Side-chain substitutions in a minibinder for ChrR

The target was the transcription negative regulator ChrR from Gammaproteobacteria.

Target sequence: MTDQPQTFVIPDVGERTGPGWQVLREGVHVYVLQPGYDDTPRIALLDYEPGASVPWHRHSGDEHIFVLEGSQQDESGVYPAGSYVYNPKGTAHSVASPEGCRVLIQWFAPVVFE

Starting binder sequence: SSLSPHERLIIAIVFLLFMAEEARESGEDEPVWRRYEDESYRLAEEALDRPDVTENMKNTARFLLEQRDAQ

Modelled complex:
Amino acid sequence: MTDQPQTFVIPDVGERTGPGWQVLREGVHVYVLQPGYDDTPRIALLDYEPGASVPWHRHSGDEHIFVLEGSQQDESGVYPAGSYVYNPKGTAHSVASPEGCRVLIQWFAPVVFE
Amino acid sequence: SSLSPHERLIIAIVFLLFMAEEARESGEDEPVWRRYEDESYRLAEEALDRPDVTENMKNTARFLLEQRDAQ
Repeated sequence: MTDQPQTFVIPDVGERTGPGWQVLREGVHVYVLQPGYDDTPRIALLDYEPGASVPWHRHSGDEHIFVLEGSQQDESGVYPAGSYVYNPKGTAHSVASPEGCRVLIQWFAPVVFE
Repeated sequence: SSLSPHERLIIAIVFLLFMAEEARESGEDEPVWRRYEDESYRLAEEALDRPDVTENMKNTARFLLEQRDAQ
């Protein structure tokens, strides 16, 4: 085993309807960049159609979000492209994206819908 | 839409930071996760020179470089 970082490739992922994208829920698509050991990816792109939302959920591990296009919002504010959002373990919110967005996201544990 | 060149750069910056955090959480040695961080910092410097990177994203890059300099 070496102590060097692993080689990885970030491909041109294309449009949310193209190869590699899967439906996560109505209006929200996911492209997995780094899989997890279970059903939860570790690093992915999410693409929200205009008007898409994710209902109230709790973060069972830390979650990091970087907004690439459009904007994402929750009860605390509106996060335009360029925003870095840190959701610590134990926090909860509802997410909406009226204009649509694409984000890069890292999960350390699944979210829990309450 | 397809990713633009500046979006690929920004994704690479953030992805490398994510990889460093994953490596720390999984117990990898400092040289492994530091290599990911160092490459992210190098790309953040490149982002500051690009005219097609938004000011909001440049502010993020500057914040990252401030964290490097504080180490």

All structures and binding effects described here were predicted by computation, not measured in a laboratory.

The first trial changed Phe15 to Met in the binder's first helix, where the ring lay against target Phe8, Ile10, Leu33 and Ile43. The predicted outcome was a more stable complex, and the variant became the incumbent, the design on which further substitutions were made. Methionine kept those partners and also reached target Gln34. Its flexible chain may have settled well into this hydrophobic patch, although such similar contacts explained little of the gain.

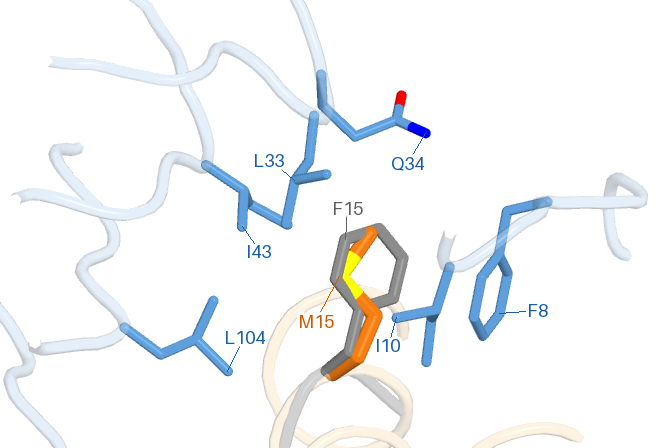
Phe15 to Met among target Phe8, Ile10, Leu33, Gln34 and Ile43, with the old side chain gray, the new one orange and target residues blue. Only one of the repeated predictions is pictured each time, with dashes for its possible hydrogen bonds; a bond that most other predictions lack is treated as absent in the text.

The second trial combined Val32 to Phe with Tyr36 to Leu in the second helix. Val32 rested on target Asp3, Gln4 and Pro5, while Tyr36 touched that proline and hydrogen-bonded to the backbone of target Gln6. Applied together, the substitutions yielded a far looser predicted binder. The variant could not be placed reliably on the target. Leucine cannot make tyrosine's hydrogen bond, and phenylalanine may have crowded the target loop, but their effects were not separated.

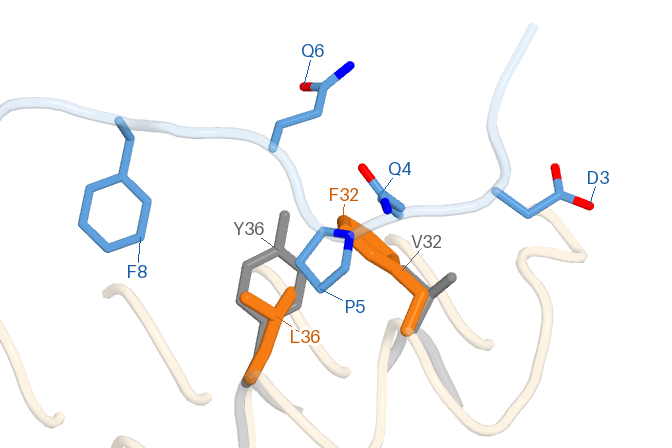
Val32 to Phe and Tyr36 to Leu, overlaid on the earlier design's pose, near target Asp3, Gln4, Pro5 and Gln6.

The third trial changed Leu17 to Phe at a first-helix position with no consistent target contact. With this substitution made, the incumbent was predicted to remain the better binder. The ring only grazed target Tyr84, so it probably added bulk without useful packing.

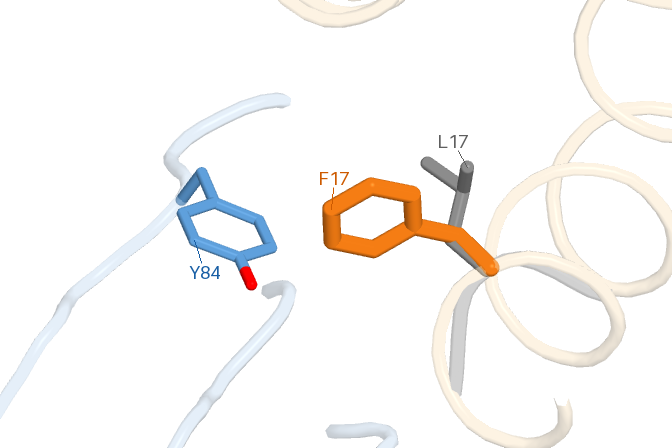
Leu17 to Phe beside target Tyr84.

The fourth trial changed Val32 to Tyr on its own, replacing the small side chain that met target Asp3, Gln4 and Pro5. The modelled complex held together less tightly than the incumbent's. Tyrosine lost the proline contact, and the interface shifted elsewhere. Binder Phe18 left target His64 and Tyr84 for Arg42, binder Arg8 left target Asp12, and binder Glu7 gained target Leu68 and Glu69. A large ring here may have nudged the whole binder out of position.

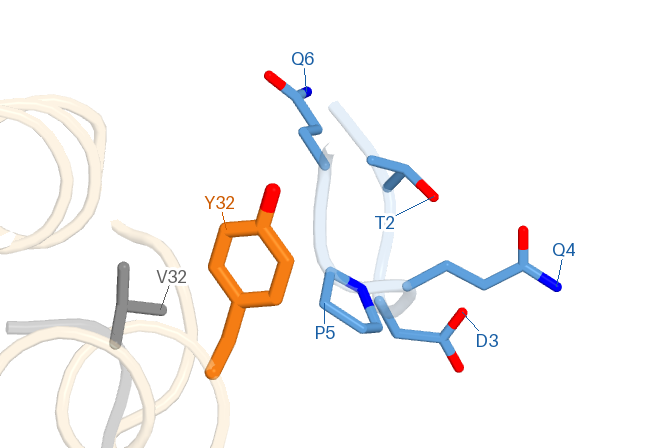
Val32 to Tyr alongside target residues Thr2 through Gln6.

The fifth trial changed Leu16 to Ile, where the first helix leaned on target Phe8. The computed verdict was much worse binding, and no dependable bound arrangement emerged. Isoleucine is the same size as leucine but branches nearer the backbone, which may have spoiled the fit against the target's ring or within the helix.

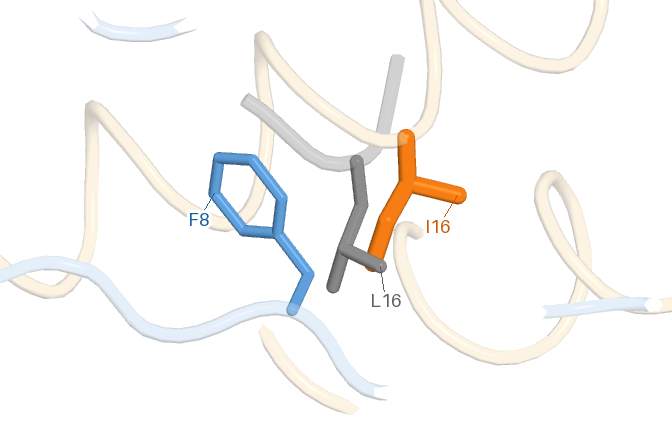
Leu16 to Ile next to target Phe8.

The sixth trial changed Phe18 to Leu. This first-helix residue sat among target Ile43, His64, Tyr84, Leu104, Ile105 and Gln106, with a backbone hydrogen bond to the glutamine. In the prediction, the variant looked like a far worse binder than the incumbent, and its position on the target was uncertain. Leucine was probably too small to fill a pocket suited to a broad, flat ring.

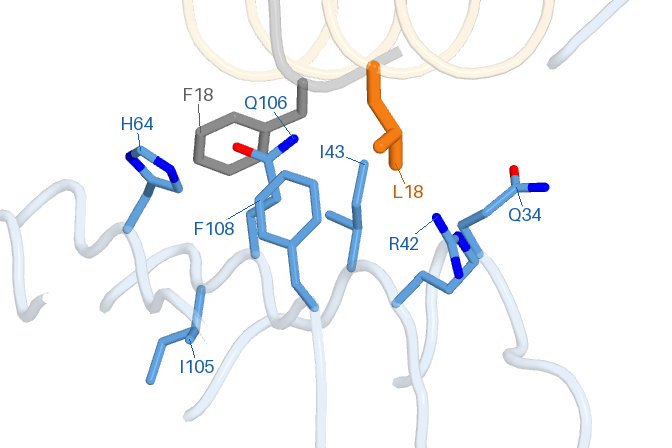
Phe18 to Leu among target Ile43, His64, Ile105 and Gln106.

The seventh trial changed Ser2 to Arg in the binder's opening loop, where serine hydrogen-bonded to target Asp12. The outcome was a complex of about the same predicted stability, so the incumbent stayed. Arginine formed a salt bridge with the same aspartate. The costs of shedding water and ordering a long side chain may have offset the attraction.

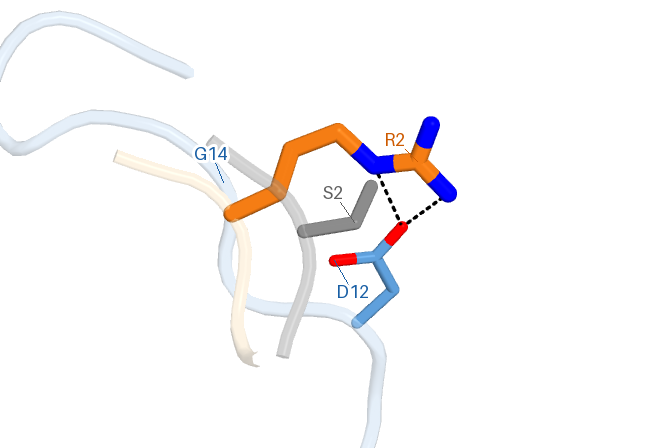
Ser2 to Arg near target Asp12 and Gly14.

The eighth trial changed Met15 to Tyr, in the patch formed by target Phe8, Ile10, Leu33, Gln34 and Ile43. The substitution yielded a predicted binder roughly equivalent to the incumbent and was not kept. Tyrosine held all those partners except Gln34, which also lost touch with binder Met19. The patch evidently had room for a ring, so size alone was unlikely to explain methionine's advantage over phenylalanine.

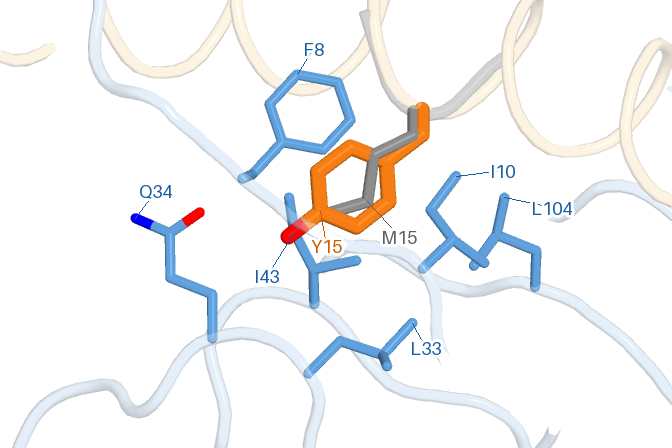
Met15 to Tyr among target Phe8, Ile10, Leu33, Gln34 and Ile43.

The ninth trial paired Ala12 to Gly with Asp29 to Thr. Ala12, in the first helix, just brushed target Ile10, and Asp29, in the following loop, lay near the similarly charged target Asp3. With both in place, the incumbent was about matched in predicted binding, and it was retained. Glycine and threonine made only faint contact with the same respective neighbors. Relief of repulsion may have balanced glycine's cost to the helix, or neither may have mattered much.

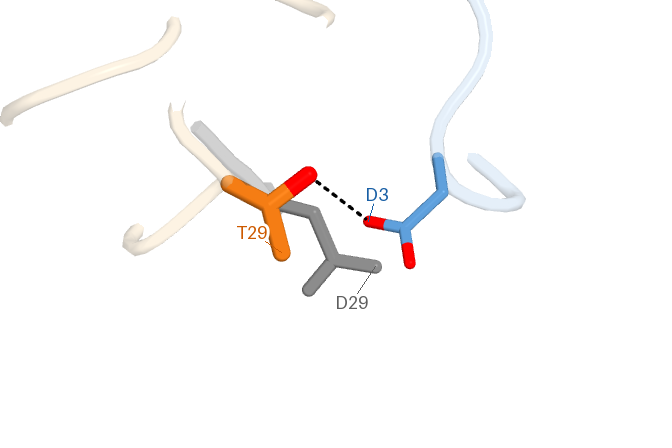
Asp29 to Thr beside target Asp3.

The tenth trial joined Ser2 to Tyr with Leu16 to Ala. The serine hydrogen-bonded to target Asp12, and the leucine lay against target Phe8. The resulting complex was predicted to be far weaker than the incumbent's, with no trustworthy binding geometry. Given the isoleucine result, loss of leucine's packing was the likelier cause, although the tyrosine could have contributed.

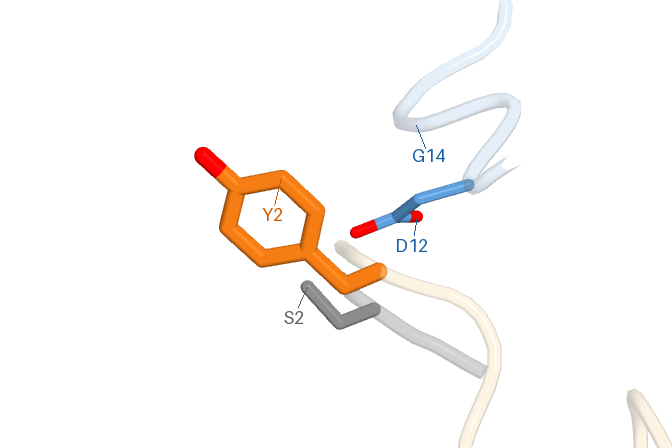
Ser2 to Tyr near target Asp12 and Gly14.

The eleventh trial changed Ser1 to Asn at the binder's tip, which lightly touched target Gly14 and Glu15. The computed verdict was no appreciable difference, and serine stayed. Asn1 rested against target Glu15 and made a backbone hydrogen bond to it, but contacts at a presumably mobile chain end may have been worth little.

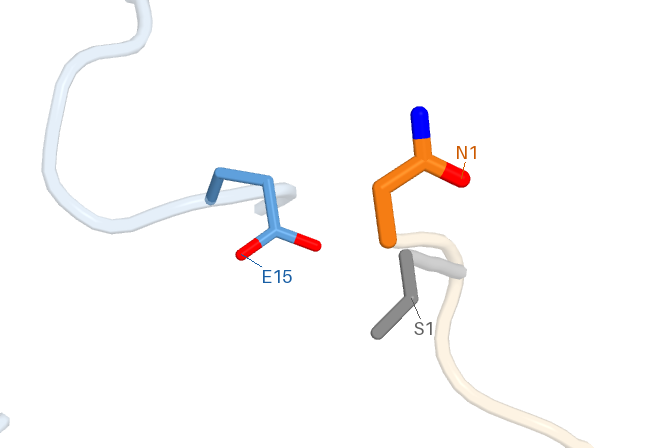
Ser1 to Asn beside target Glu15.

The twelfth trial changed Ile11 to Tyr, where the first helix met target Ile10 and Leu68. As modelled, the variant looked like a much poorer binder, and no reliable placement was found. A long ring ending in a polar hydroxyl probably did not fit between these aliphatic side chains.

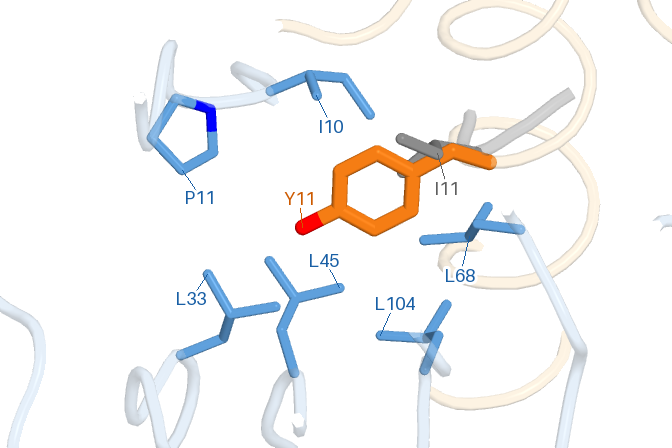
Ile11 to Tyr among target Ile10, Pro11, Leu33, Leu45, Leu68 and Leu104.

The thirteenth trial changed Glu21 to Leu, farther along the first helix, where glutamate lay against target Phe108. The predicted outcome was a stabilized complex, and Leu21 joined Met15 in a new incumbent. Leucine contacted target His64 instead, at the edge of the pocket holding binder Phe18. A nonpolar side chain was probably easier to bury there than a carboxylate.

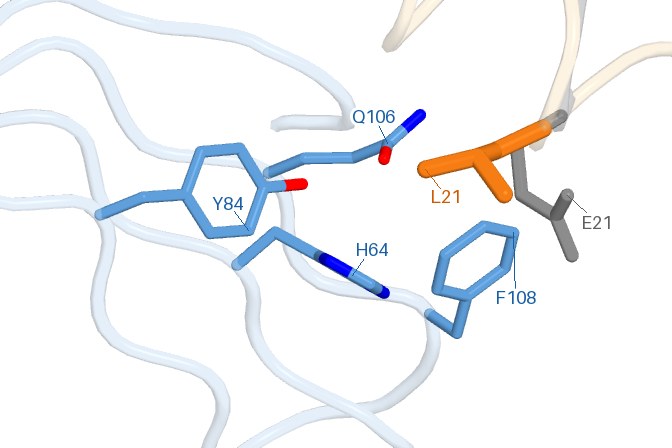
Glu21 to Leu near target His64, Tyr84, Gln106 and Phe108.

The fourteenth trial repeated Leu17 to Phe on the new incumbent, in which Leu17 still had no regular target partner. If the substitution went ahead, the prediction was that the incumbent would bind better, so leucine stayed. Again the ring merely skimmed target Tyr84, suggesting that nearby binder Leu21 had not made the extra bulk useful.

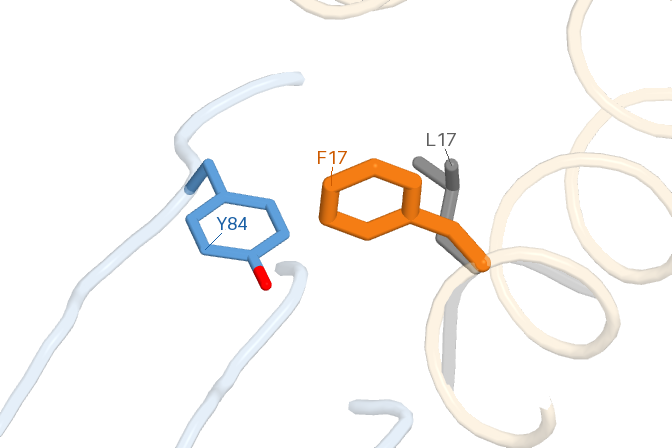
Leu17 to Phe next to target Tyr84.

The fifteenth trial made three first-helix substitutions: His6 to Ala, Met19 to Gln and Glu22 to Trp. His6 had no lasting target contact, Met19 touched target Phe8 and Gln34, and Glu22 formed a salt bridge with target Arg42. The complex was predicted to be tighter than the incumbent's, and all three were carried forward. Ala6 remained clear of the target, Gln19 kept target Phe8 and hydrogen-bonded to Arg42, and Trp22 spread across target Arg42, Gln106 and Phe108. Elsewhere, binder Met15 exchanged target Gln34 for Leu104, binder Met57 gained target Phe66 and Ala81, and binder Glu28 lost target Met1. Tryptophan's broad face and glutamine's hydrogen bond may together have outweighed the lost salt bridge, but no single substitution could be credited.

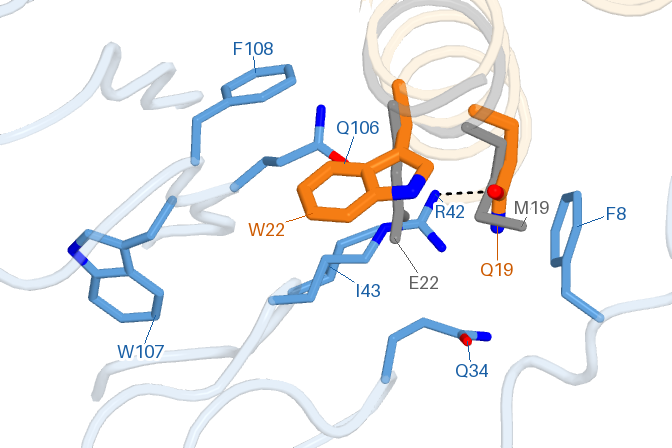
Met19 to Gln and Glu22 to Trp among target Phe8, Gln34, Arg42, Gln106 and Phe108.

The sixteenth trial combined Glu28 to Lys with Thr60 to Ser. Glu28, in the loop after the first helix, sat near the negative charge of target Asp3. Thr60, in the third helix, touched target Phe66 and hydrogen-bonded to the backbone of target Gly82. Applied to the incumbent, the pair yielded a tighter predicted binder, which took its place. Lys28 hydrogen-bonded to the backbone of target Thr2, while Ser60 preserved threonine's contacts. Removal of the charge repulsion was a plausible reason, though neither substitution was tested alone.

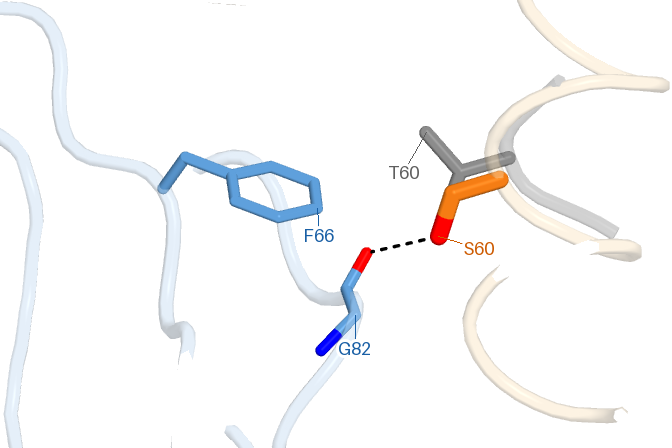
Thr60 to Ser beside target Phe66 and Gly82.

The seventeenth trial changed Ser2 to Pro, Lys28 to Tyr and Ser60 to Thr. The old residues hydrogen-bonded to target Asp12, Thr2 and Gly82, respectively, and Ser60 also touched target Phe66. The computed verdict was worse binding, and the incumbent stood. Pro2 lost its hydrogen bond and scarcely reached the aspartate, Tyr28 lay on target Thr2 and hydrogen-bonded to Gln6, and Thr60 kept serine's contacts. Losing the bond at position 2 or the positive charge at position 28 might have accounted for the decline.

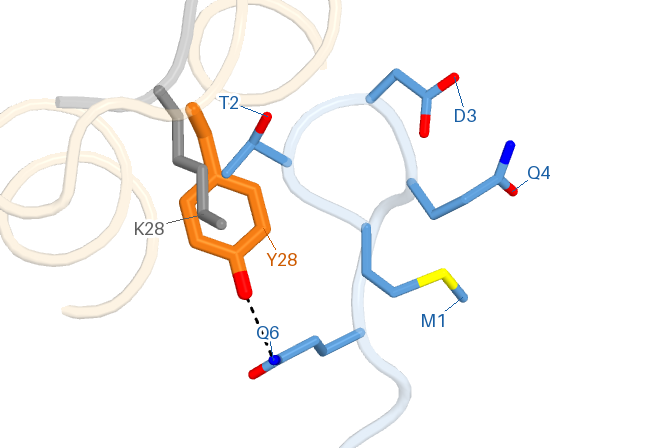
Lys28 to Tyr near target Thr2, Asp3, Gln4 and Gln6.

The eighteenth trial changed Val14 to Ile, Gln19 to Trp and Asp29 to Tyr. In the first helix, Val14 nestled against target Phe66 and Leu104, while Gln19 touched target Phe8 and hydrogen-bonded to Gln34 and Arg42. The binder's Asp29 had no steady partner. The variant looked far worse than the incumbent in predicted binding, and its bound position was unresolved. Crowding by larger side chains and loss of glutamine's hydrogen bonds were possible causes that could not be told apart.

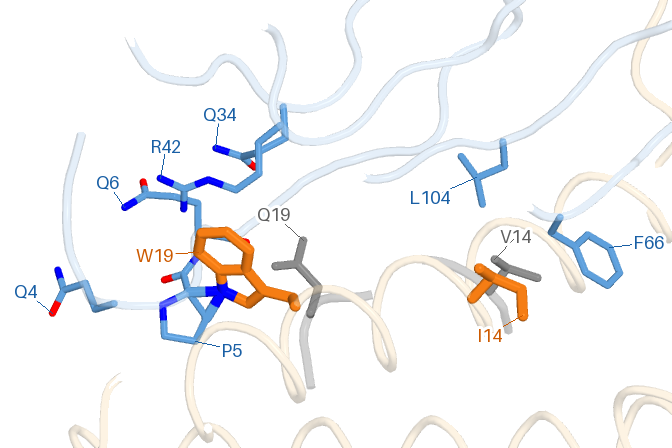
Gln19 to Trp and Val14 to Ile with target Gln34, Arg42, Phe66 and Leu104.

The best design overall came from the sixteenth trial and was predicted to bind far better than the starting design, with a confidently modelled interface. It carried His6 to Ala, Phe15 to Met, Met19 to Gln, Glu21 to Leu, Glu22 to Trp, Glu28 to Lys and Thr60 to Ser.

Final binder sequence: SSLSPAERLIIAIVMLLFQALWARESGKDEPVWRRYEDESYRLAEEALDRPDVTENMKNSARFLLEQRDAQ

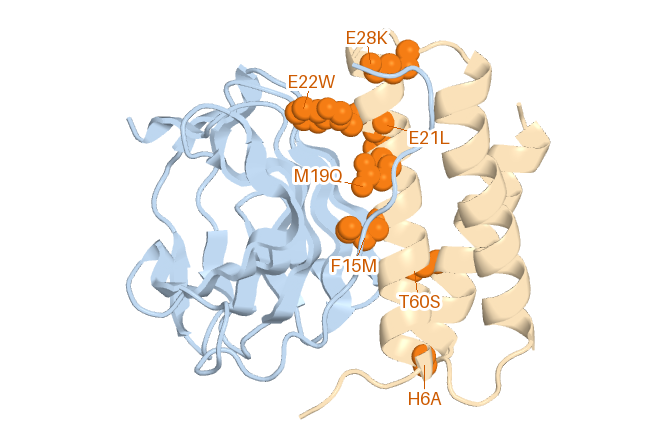
The whole final complex, with the target pale blue, the binder pale orange and side chains that differ from the start as orange spheres.

The predictions favored a first helix with closely fitted hydrophobic side chains: Ile11 between target Ile10 and Leu68, Leu16 on target Phe8, and aromatic Phe18 in the pocket lined by target Ile43, His64, Tyr84 and Leu104. Binder Val14 and Met57 covered target Phe66, and position 15 accepted methionine or tyrosine. Around this core, they favored nonpolar Leu21 and, as parts of combined substitutions, hydrogen-bonding Gln19 and broad Trp22 at target Arg42, along with lysine in place of glutamate at position 28. Binder Tyr36 and Ser60 supplied hydrogen bonds to the target's backbone. The predictions disfavored reshaping Leu16, shrinking Phe18 and placing aromatic rings at binder positions 11, 17 or 32, and gave little reward for new polar contacts at the binder's amino terminus.